The target was a peptidase C39-like domain-containing protein from Burkholderia lata, possibly represented here by a single domain. Its binding site combined a stretch of helix with neighboring strands and a loop, and the binder was a nanobody.

Target sequence: MADCNCPADLLTALTAAGVNAQILAGPLSAQDITNQLKNSRAIGVRIAWSSSNAHFVSVFGIYDTQTQGIWVDVGDPDVGGGVGTTSLDALKANYRSGGGVWTHTYLTA

Starting nanobody: QVQLVESGGGLVQTGDSLRLSCAASGRDFSRYDMGWFRQAPGKERELVAAIWRRNGFAYYADFAKGRFTISRDNAKNMLYLRMSSLKPEDTAVYYCAAKRNAYTVQEFKDADYWGQGTQVTVSS

In silico complex, binder last:
């Protein structure tokens, strides 16, 4: 059986660390992301390229440029420096190369 | 903590160009969204332009579009406003401002840090 970074894996790790978290299917809207960040709540994100190829990142910033779209700051341990910025649309449906898709959200309390 | 100091203001003629600079001190300049505001005598302070932290995307007020360019240099901790085709109605004190996590343009009005301002006067 292949290891997959399955949806429950991050929730299990957060629970083991004593962090209350809720898993949701799918991405958050920009408004929901904004509300979480204004309440100082971390957002976990699962990105999948296949049923057996997934990665966990965090969202810790968002801004609406009005004319140039909505952008998010992403904590990604696989990116140099651990931090990057991408459009919200790309995070949802085409994260990095290969078309990674935002499958699950982890809301912390 | 960020301290902001504007420079580059002065008296110029209609049609001239001028570049304002804002030197930022403190840690983590690259994490702040930055903006320029102006305040003319008897008027409320108004946003001129804003630039977000990492990708350099910018917003301009209608009166600034096509004439003003905001830019930042994170390596030097500098914010700039290049103003061209200046008009007497651009006469104002110009302020540099910094905001952490400005989710929308309107949040720049509640900036965390402000400079002292630099006077720009445009004679006819």

Residues are numbered sequentially along each chain, without an antibody numbering scheme. All structures and verdicts on binding came from prediction, and none was measured.

The target's helix supplied Thr34, Leu37 and Lys38; its strands included Ile62, Tyr63, Asp64, Gln68, Trp71, Asp73 and Thr85; and the loop ran from Thr65 to Thr67. The nanobody approached with its CDR2 and CDR3 loops. Each trial mutated the best design so far, called the template, and was compared with it.

## Trial 1

W52Y + V105L was disfavored by the calculation. In the template, Trp52 of CDR2 lay against target Tyr63 and Thr65, while Val105 of CDR3 met target Gln66. The variant could not be placed reliably. A smaller ring at 52 may have covered less surface, or the longer leucine may have fitted poorly.

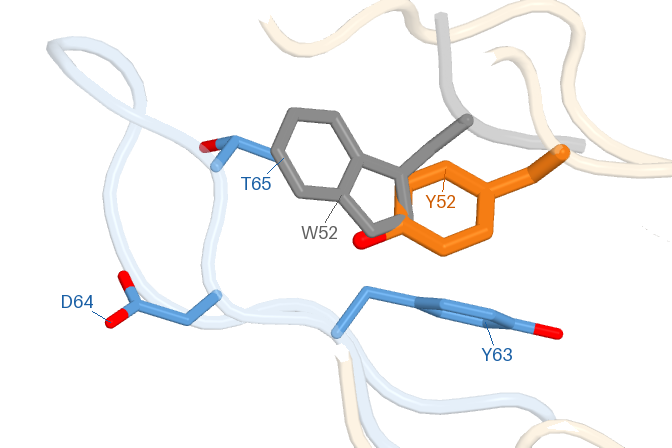
W52Y beside target Tyr63, Asp64 and Thr65, with the old side chain gray, the new one orange and target residues blue. Each close-up shows one of several predicted models, with close polar atoms joined by dashes; the text goes by what most predictions agree on, which may be fewer bonds.

## Trial 2

The predicted effect of N55L + F57W + E107K was negative. Binder Asn55 had only grazed the target, but Phe57 had rested on target Thr65, Gln68 and Trp71, and Glu107 had formed a salt bridge with target Lys38. No dependable pose emerged. Setting lysine opposite lysine plausibly turned attraction into repulsion, and tryptophan may have been too bulky.

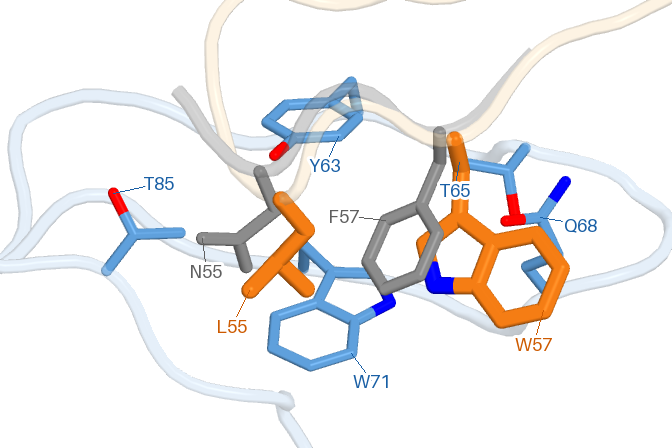
F57W and N55L laid onto the earlier pose, with target Tyr63, Thr65, Gln68, Trp71 and Thr85.

## Trial 3

R54K + A102V was favored by the calculation and became the template. Binder Lys54 kept the arginine's salt bridge to target Asp73 but leaned on Tyr63 instead of Thr85. Val102, like the alanine before it, hardly reached the target.

Nearby, binder Phe57 traded target Gln68 for Tyr63 and Thr85, Ala58 gained a backbone hydrogen bond to target Thr67, and Arg53 lost its own bridge to Asp73. A better seating of CDR2 may explain the gain, though neither mutation was tested alone.

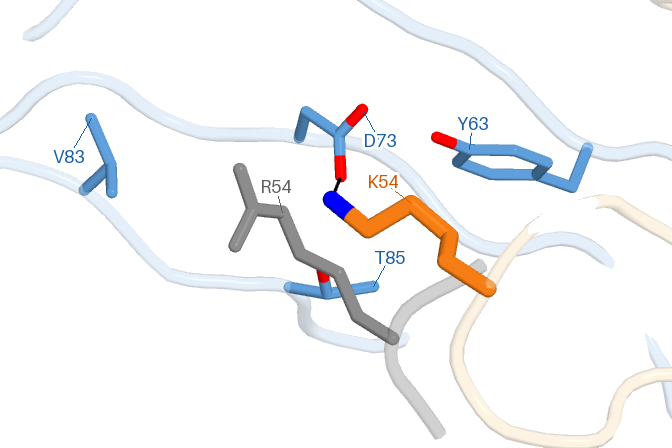
R54K among target Tyr63, Asp73, Val83 and Thr85.

## Trial 4

For R53K + F57Y + V105G, the predicted effect was strongly negative. Binder Arg53 had touched target Tyr63, and Phe57 had nestled among Tyr63, Thr65, Trp71 and Thr85. Binder Val105 had contacted target Thr65 and Gln66 while hydrogen-bonding to Asp64, backbone to backbone. The variant's position was uncertain. Glycine removed side-chain contact and may have loosened that backbone pairing.

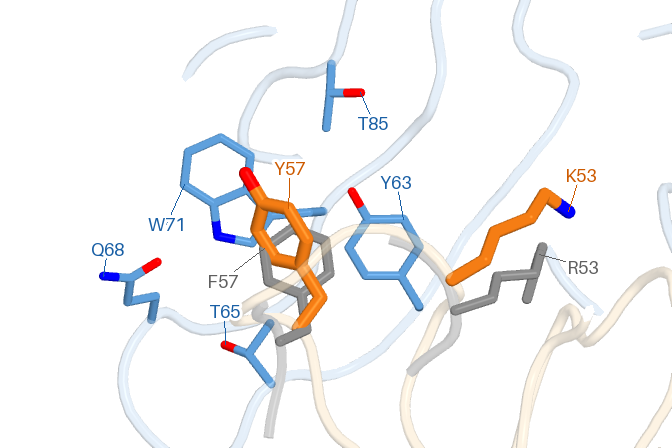
F57Y and R53K near target Tyr63, Thr65, Gln68, Trp71 and Thr85.

## Trial 5

The calculation heavily disfavored N55I + F57Y + Y59F. These CDR2 mutations made the marginal Asn55 nonpolar, added a hydroxyl to Phe57 and removed one from Tyr59, which had lain along target Gln66 and Thr67. No trustworthy complex resulted. A hydroxyl beside target Tyr63 and Trp71 may have lacked room or a hydrogen-bonding partner.

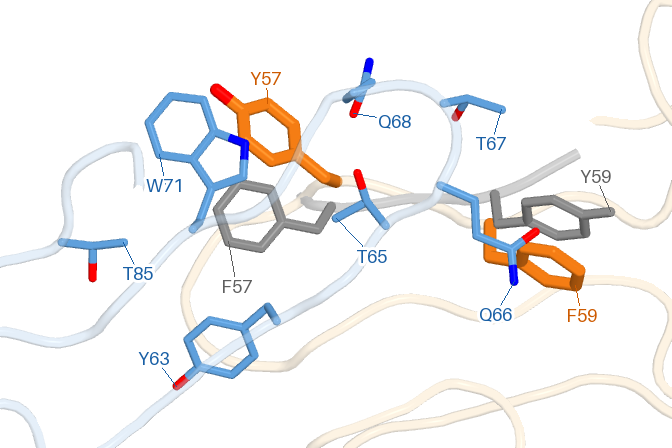
F57Y and Y59F with target Tyr63, Thr65 through Gln68, Trp71 and Thr85.

## Trial 6

F57Y + V102I + V105I also had a large negative predicted effect. Each mutation added just one heavy atom, yet the pose became unreliable. Binder Val102 had merely brushed target Ile62, so crowding seemed likelier at the closely engaged Phe57 or Val105. Tyrosine at 57 recurred in these setbacks, but always with other changes.

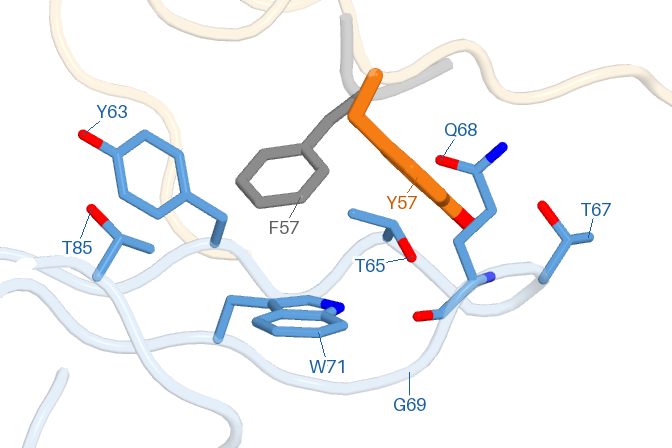
F57Y overlaid on the earlier pose, near target Tyr63, Thr65, Trp71 and Thr85.

## Trial 7

N101D + Y103R was sharply disfavored by the calculation. In CDR3, Asn101 had made no lasting contact, whereas Tyr103 had fitted against target Thr34, Leu37, Lys38 and Ile62 and paired its backbone with that of Asp64. The variant found no convincing position. Arginine probably suited this largely nonpolar patch poorly, bringing positive charge close to target Lys38.

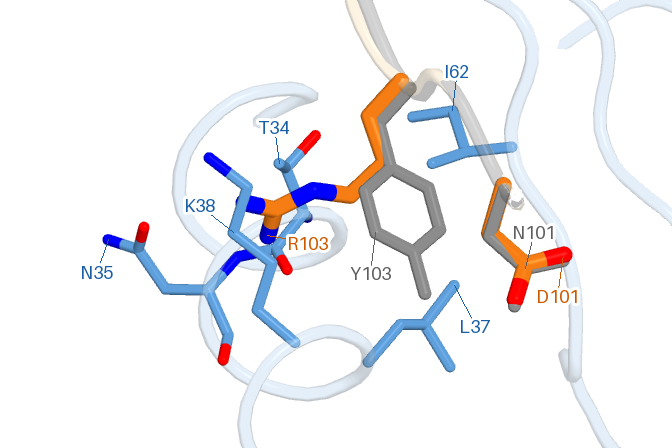
Y103R and N101D laid onto the earlier pose, with target Thr34, Asn35, Leu37, Lys38 and Ile62.

## Trial 8

With N55D + Y103R, the predicted effect was again very negative, and the binding mode was unresolved. Binder Asn55 had made only glancing contact with target Thr85. Seeing the same result with a different companion mutation strengthened the suspicion that losing the ring at 103 was costly.

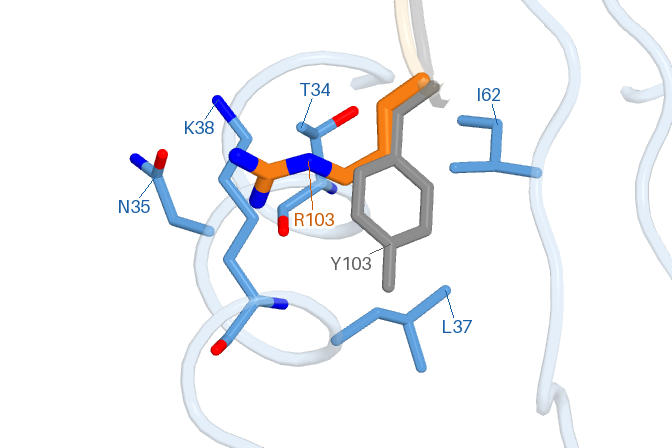
Y103R superimposed on the earlier pose, beside target Thr34, Leu37, Lys38 and Ile62.

## Trial 9

The calculation disfavored K54S + A58T + Y103D by a wide margin. Serine could not reproduce binder Lys54's salt bridge to target Asp73, and threonine added branching at Ala58, whose backbone had bonded to target Thr67 and Gln68. No reliable pose remained. Although aspartate at 103 might attract target Lys38, it was probably too short and polar to cover Leu37 and Ile62.

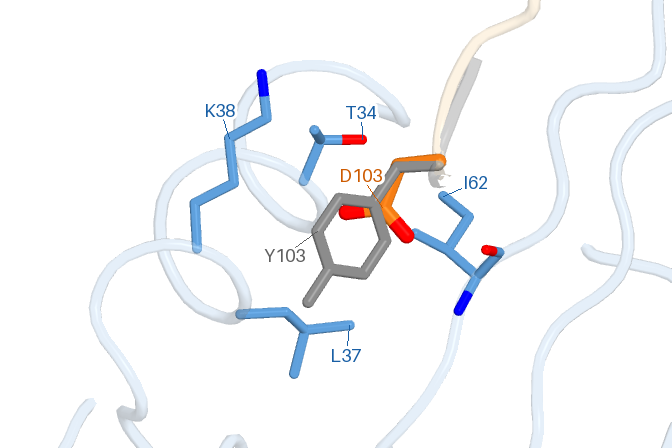
Y103D placed in the earlier pose, with target Thr34, Leu37, Lys38 and Ile62.

## Trial 10

K54R + F57S + Y103R produced a strongly negative predicted effect. Arginine at 54 had already bridged to target Asp73 in the starting design, making it the least suspicious change. The other mutations stripped rings from both binder loops, one facing target Tyr63 and Trp71 and the other facing the helix. That probably explained the lack of a credible complex.

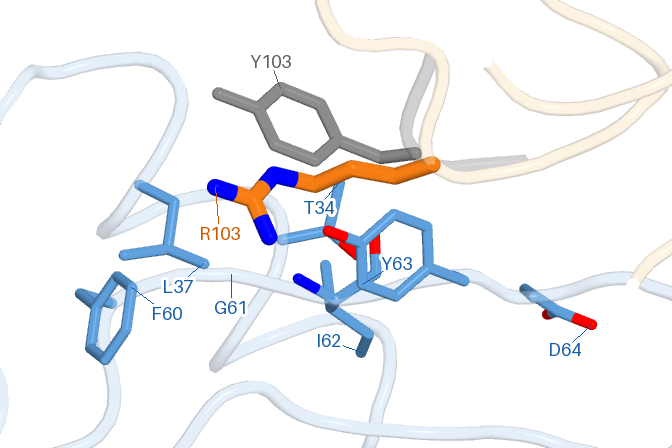
Y103R laid onto the earlier pose, beside target Thr34, Leu37 and Phe60 through Asp64.

## Trial 11

K54L + Y103D was heavily disfavored by the calculation. Leucine might have preserved binder Lys54's contact with target Tyr63, but it offered no charge to Asp73. With the ring at 103 also gone, the nanobody could not be positioned with confidence.

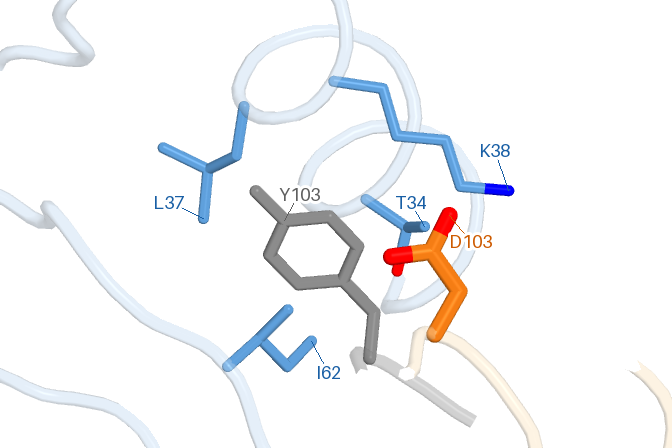
Y103D overlaid on the earlier pose, facing target Thr34, Leu37, Lys38 and Ile62.

## Trial 12

The predicted effect of K54G + Y103D was likewise strongly negative, with no settled pose. Glycine gave up the binder's side-chain contacts from position 54 to target Tyr63 and Asp73. Serine, leucine and glycine there had all accompanied aspartate at 103, so their own costs could not be separated from that of losing the tyrosine.

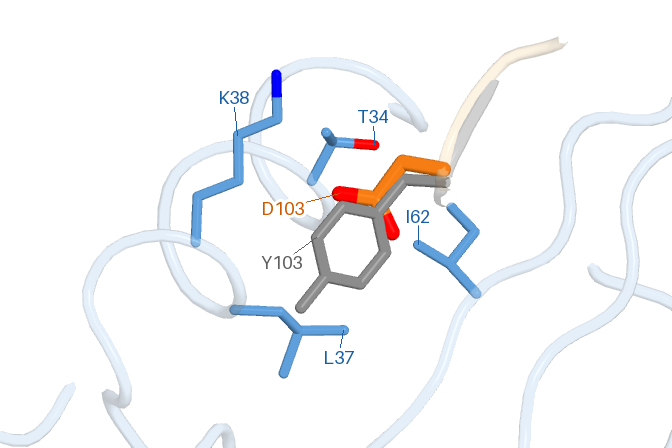
Y103D superimposed on the earlier pose, among target Thr34, Leu37, Lys38 and Ile62.

## Trial 13

R53W + Y103F + K109W had a positive predicted effect, and all three mutations were carried forward. Binder Phe103 retained the tyrosine's contacts with target Thr34, Leu37, Lys38 and Ile62 and its backbone bond to Asp64, suggesting that the hydroxyl was dispensable. Neither new tryptophan held a steady contact, although Arg53 had touched target Tyr63.

The pose shifted. Binder Lys54 left target Asp73 and Tyr63 to hydrogen-bond with the backbone of Phe60, binder Asn55 took up a hydrogen bond to Asp73, and binder Trp52 lost target Thr65. These exchanges did not clearly explain the improvement.

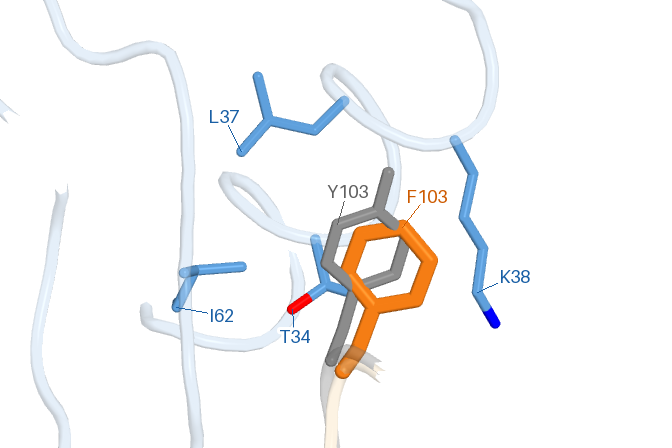
Y103F against target Thr34, Leu37, Lys38 and Ile62.

## Trial 14

The calculation strongly disfavored N55D + F103L + V105T, and the pose was left in doubt. Binder Asn55 had by then been hydrogen-bonded to target Asp73 and Thr85, so aspartate risked repulsion. Leucine at 103 kept nonpolar character but lacked a flat ring, while threonine at 105 kept valine's shape but added polarity beside target Thr65. Any of these could have contributed.

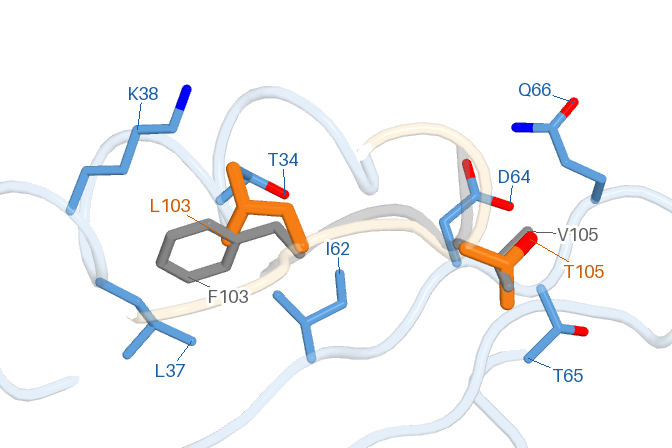
F103L and V105T laid onto the earlier pose, with target Thr34, Leu37, Lys38, Ile62 and Asp64 through Gln66.

## Trial 15

For W52F + Y59M, the predicted effect was negative and large. Binder Trp52 had rested against target Tyr63, and Tyr59 against target Thr65 and Gln68. The variant lacked a dependable placement. A smaller ring and a flexible chain may have given these residues too little broad, rigid surface to lie against.

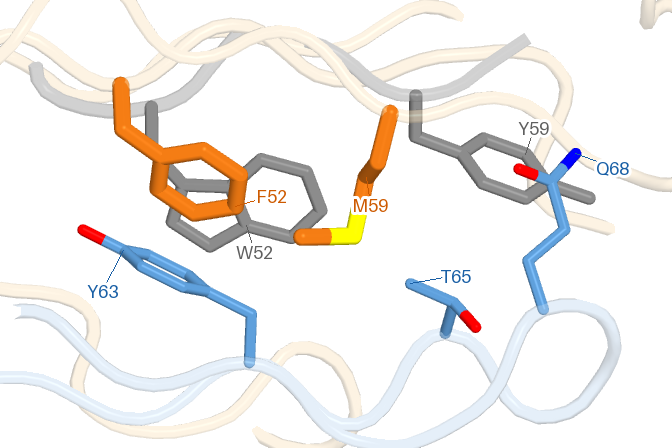
Y59M and W52F beside target Tyr63, Thr65 and Gln68.

## Trial 16

The calculation favored F57I + F103Y, which became the template. Binder Ile57 kept contact with target Tyr63 and Trp71 while giving up Thr65 and Thr85, and the restored Tyr103 made the same contacts as phenylalanine. Binder Trp52 regained target Thr65. Binder Lys54 returned from target Phe60 to its salt bridge with Asp73, while binder Asn55 left Asp73 and settled against Tyr63.

Position 57 evidently did not need a ring. A compact nonpolar side chain may have let CDR2 sit better, though the credit could not be divided between the mutations.

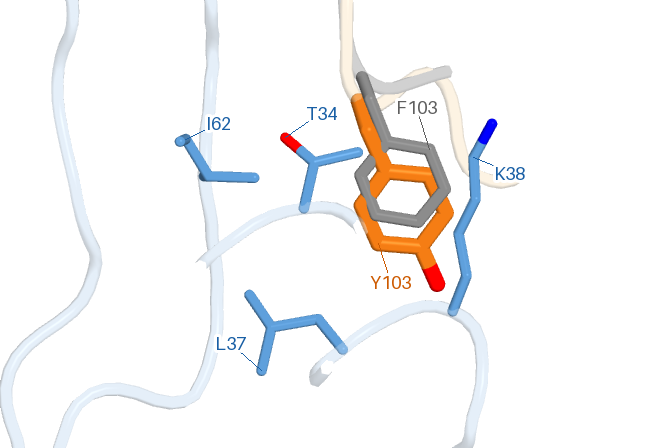
F103Y with target Thr34, Leu37, Lys38 and Ile62.

## Trial 17

K54R + Y103S + T104G had a strongly negative predicted effect. Arginine preserved the charge facing target Asp73, but serine removed the ring that had met the helix, and glycine removed the side chain of binder Thr104, which had touched target Asp64. No reliable complex formed, perhaps because CDR3 had become both less filling and more flexible.

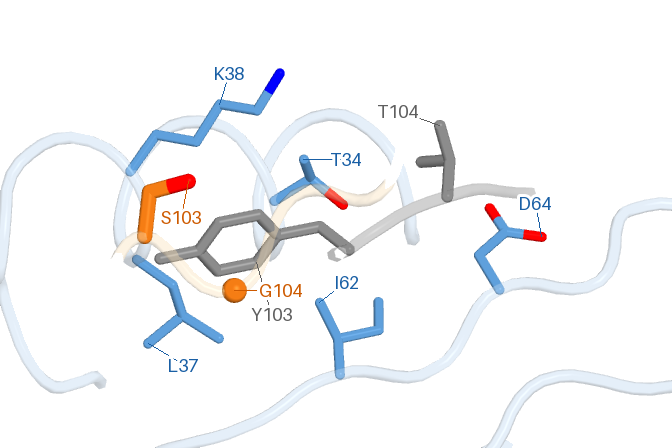
Y103S and T104G overlaid on the earlier pose, near target Thr34, Leu37, Lys38, Ile62 and Asp64.

## Trial 18

W52M + Y59Q was disfavored by the calculation, and by a large margin. Binder Trp52 had covered target Tyr63 and Thr65, with binder Tyr59 alongside Thr65 and Gln68. With both rings replaced by flexible chains, the pose was uncertain. As in trial 15, the loss of aromatic surface was a plausible cause.

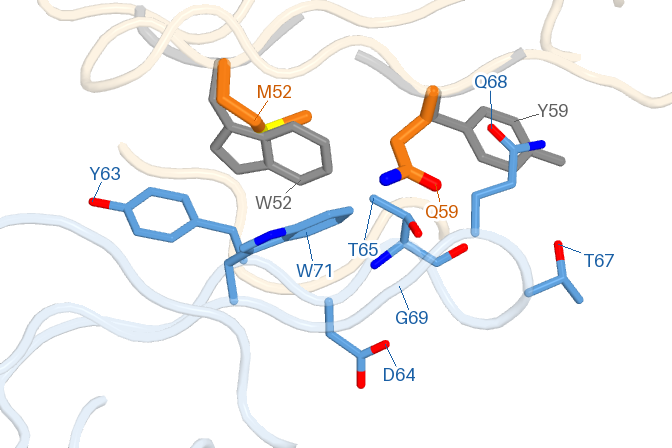
Y59Q and W52M laid onto the earlier pose, with target Tyr63, Asp64, Thr65, Gln68 and Trp71.

## The resulting design

The best design came from trial 16 and carried R53W + R54K + F57I + A102V + K109W. The calculation favored it greatly over the start, although confidence in its modelled interface was only moderate.

Final nanobody: QVQLVESGGGLVQTGDSLRLSCAASGRDFSRYDMGWFRQAPGKERELVAAIWWKNGIAYYADFAKGRFTISRDNAKNMLYLRMSSLKPEDTAVYYCAAKRNVYTVQEFWDADYWGQGTQVTVSS

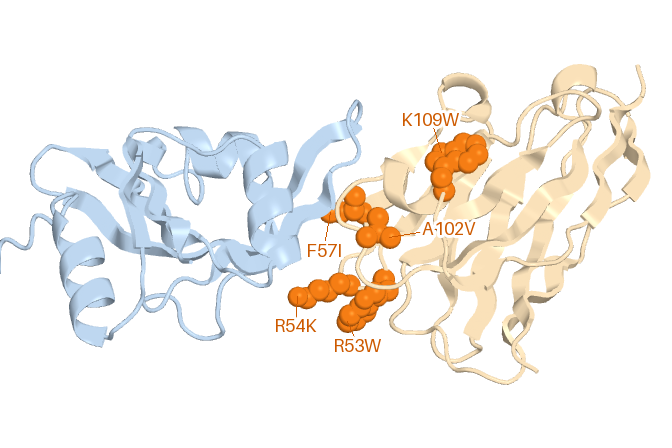
The whole final complex, with the target pale blue, the binder pale orange and side chains that differ from the start as orange spheres.

In CDR3, the predictions favored tyrosine or phenylalanine at 103, against target Thr34, Leu37, Lys38 and Ile62. The backbones of binder residues 103 and 105 paired with target Asp64. Around them, binder Val105 met target Thr65 and Gln66, Gln106 hydrogen-bonded to Gln66, and Glu107 offered a negative charge to Lys38.

In CDR2, they favored tryptophan at 52, tyrosine at 59 and a modestly sized nonpolar residue at 57, together covering target Tyr63, Thr65, Gln68 and Trp71. Target Asp73 had a partner in every template, either a positive side chain at 54 or a hydrogen bond from binder Asn55. Framework residues Tyr60 and Lys65 also reached target Gln68.

The changes to avoid, on these predictions, were nonaromatic residues at 103; tyrosine, tryptophan or serine at 57; replacements for Trp52, Asn55, Tyr59 or Val105; and like charges opposite target Lys38 or Asp73. Because every trial combined mutations, these preferences remained inferences, with the broadest support for a ring at 103.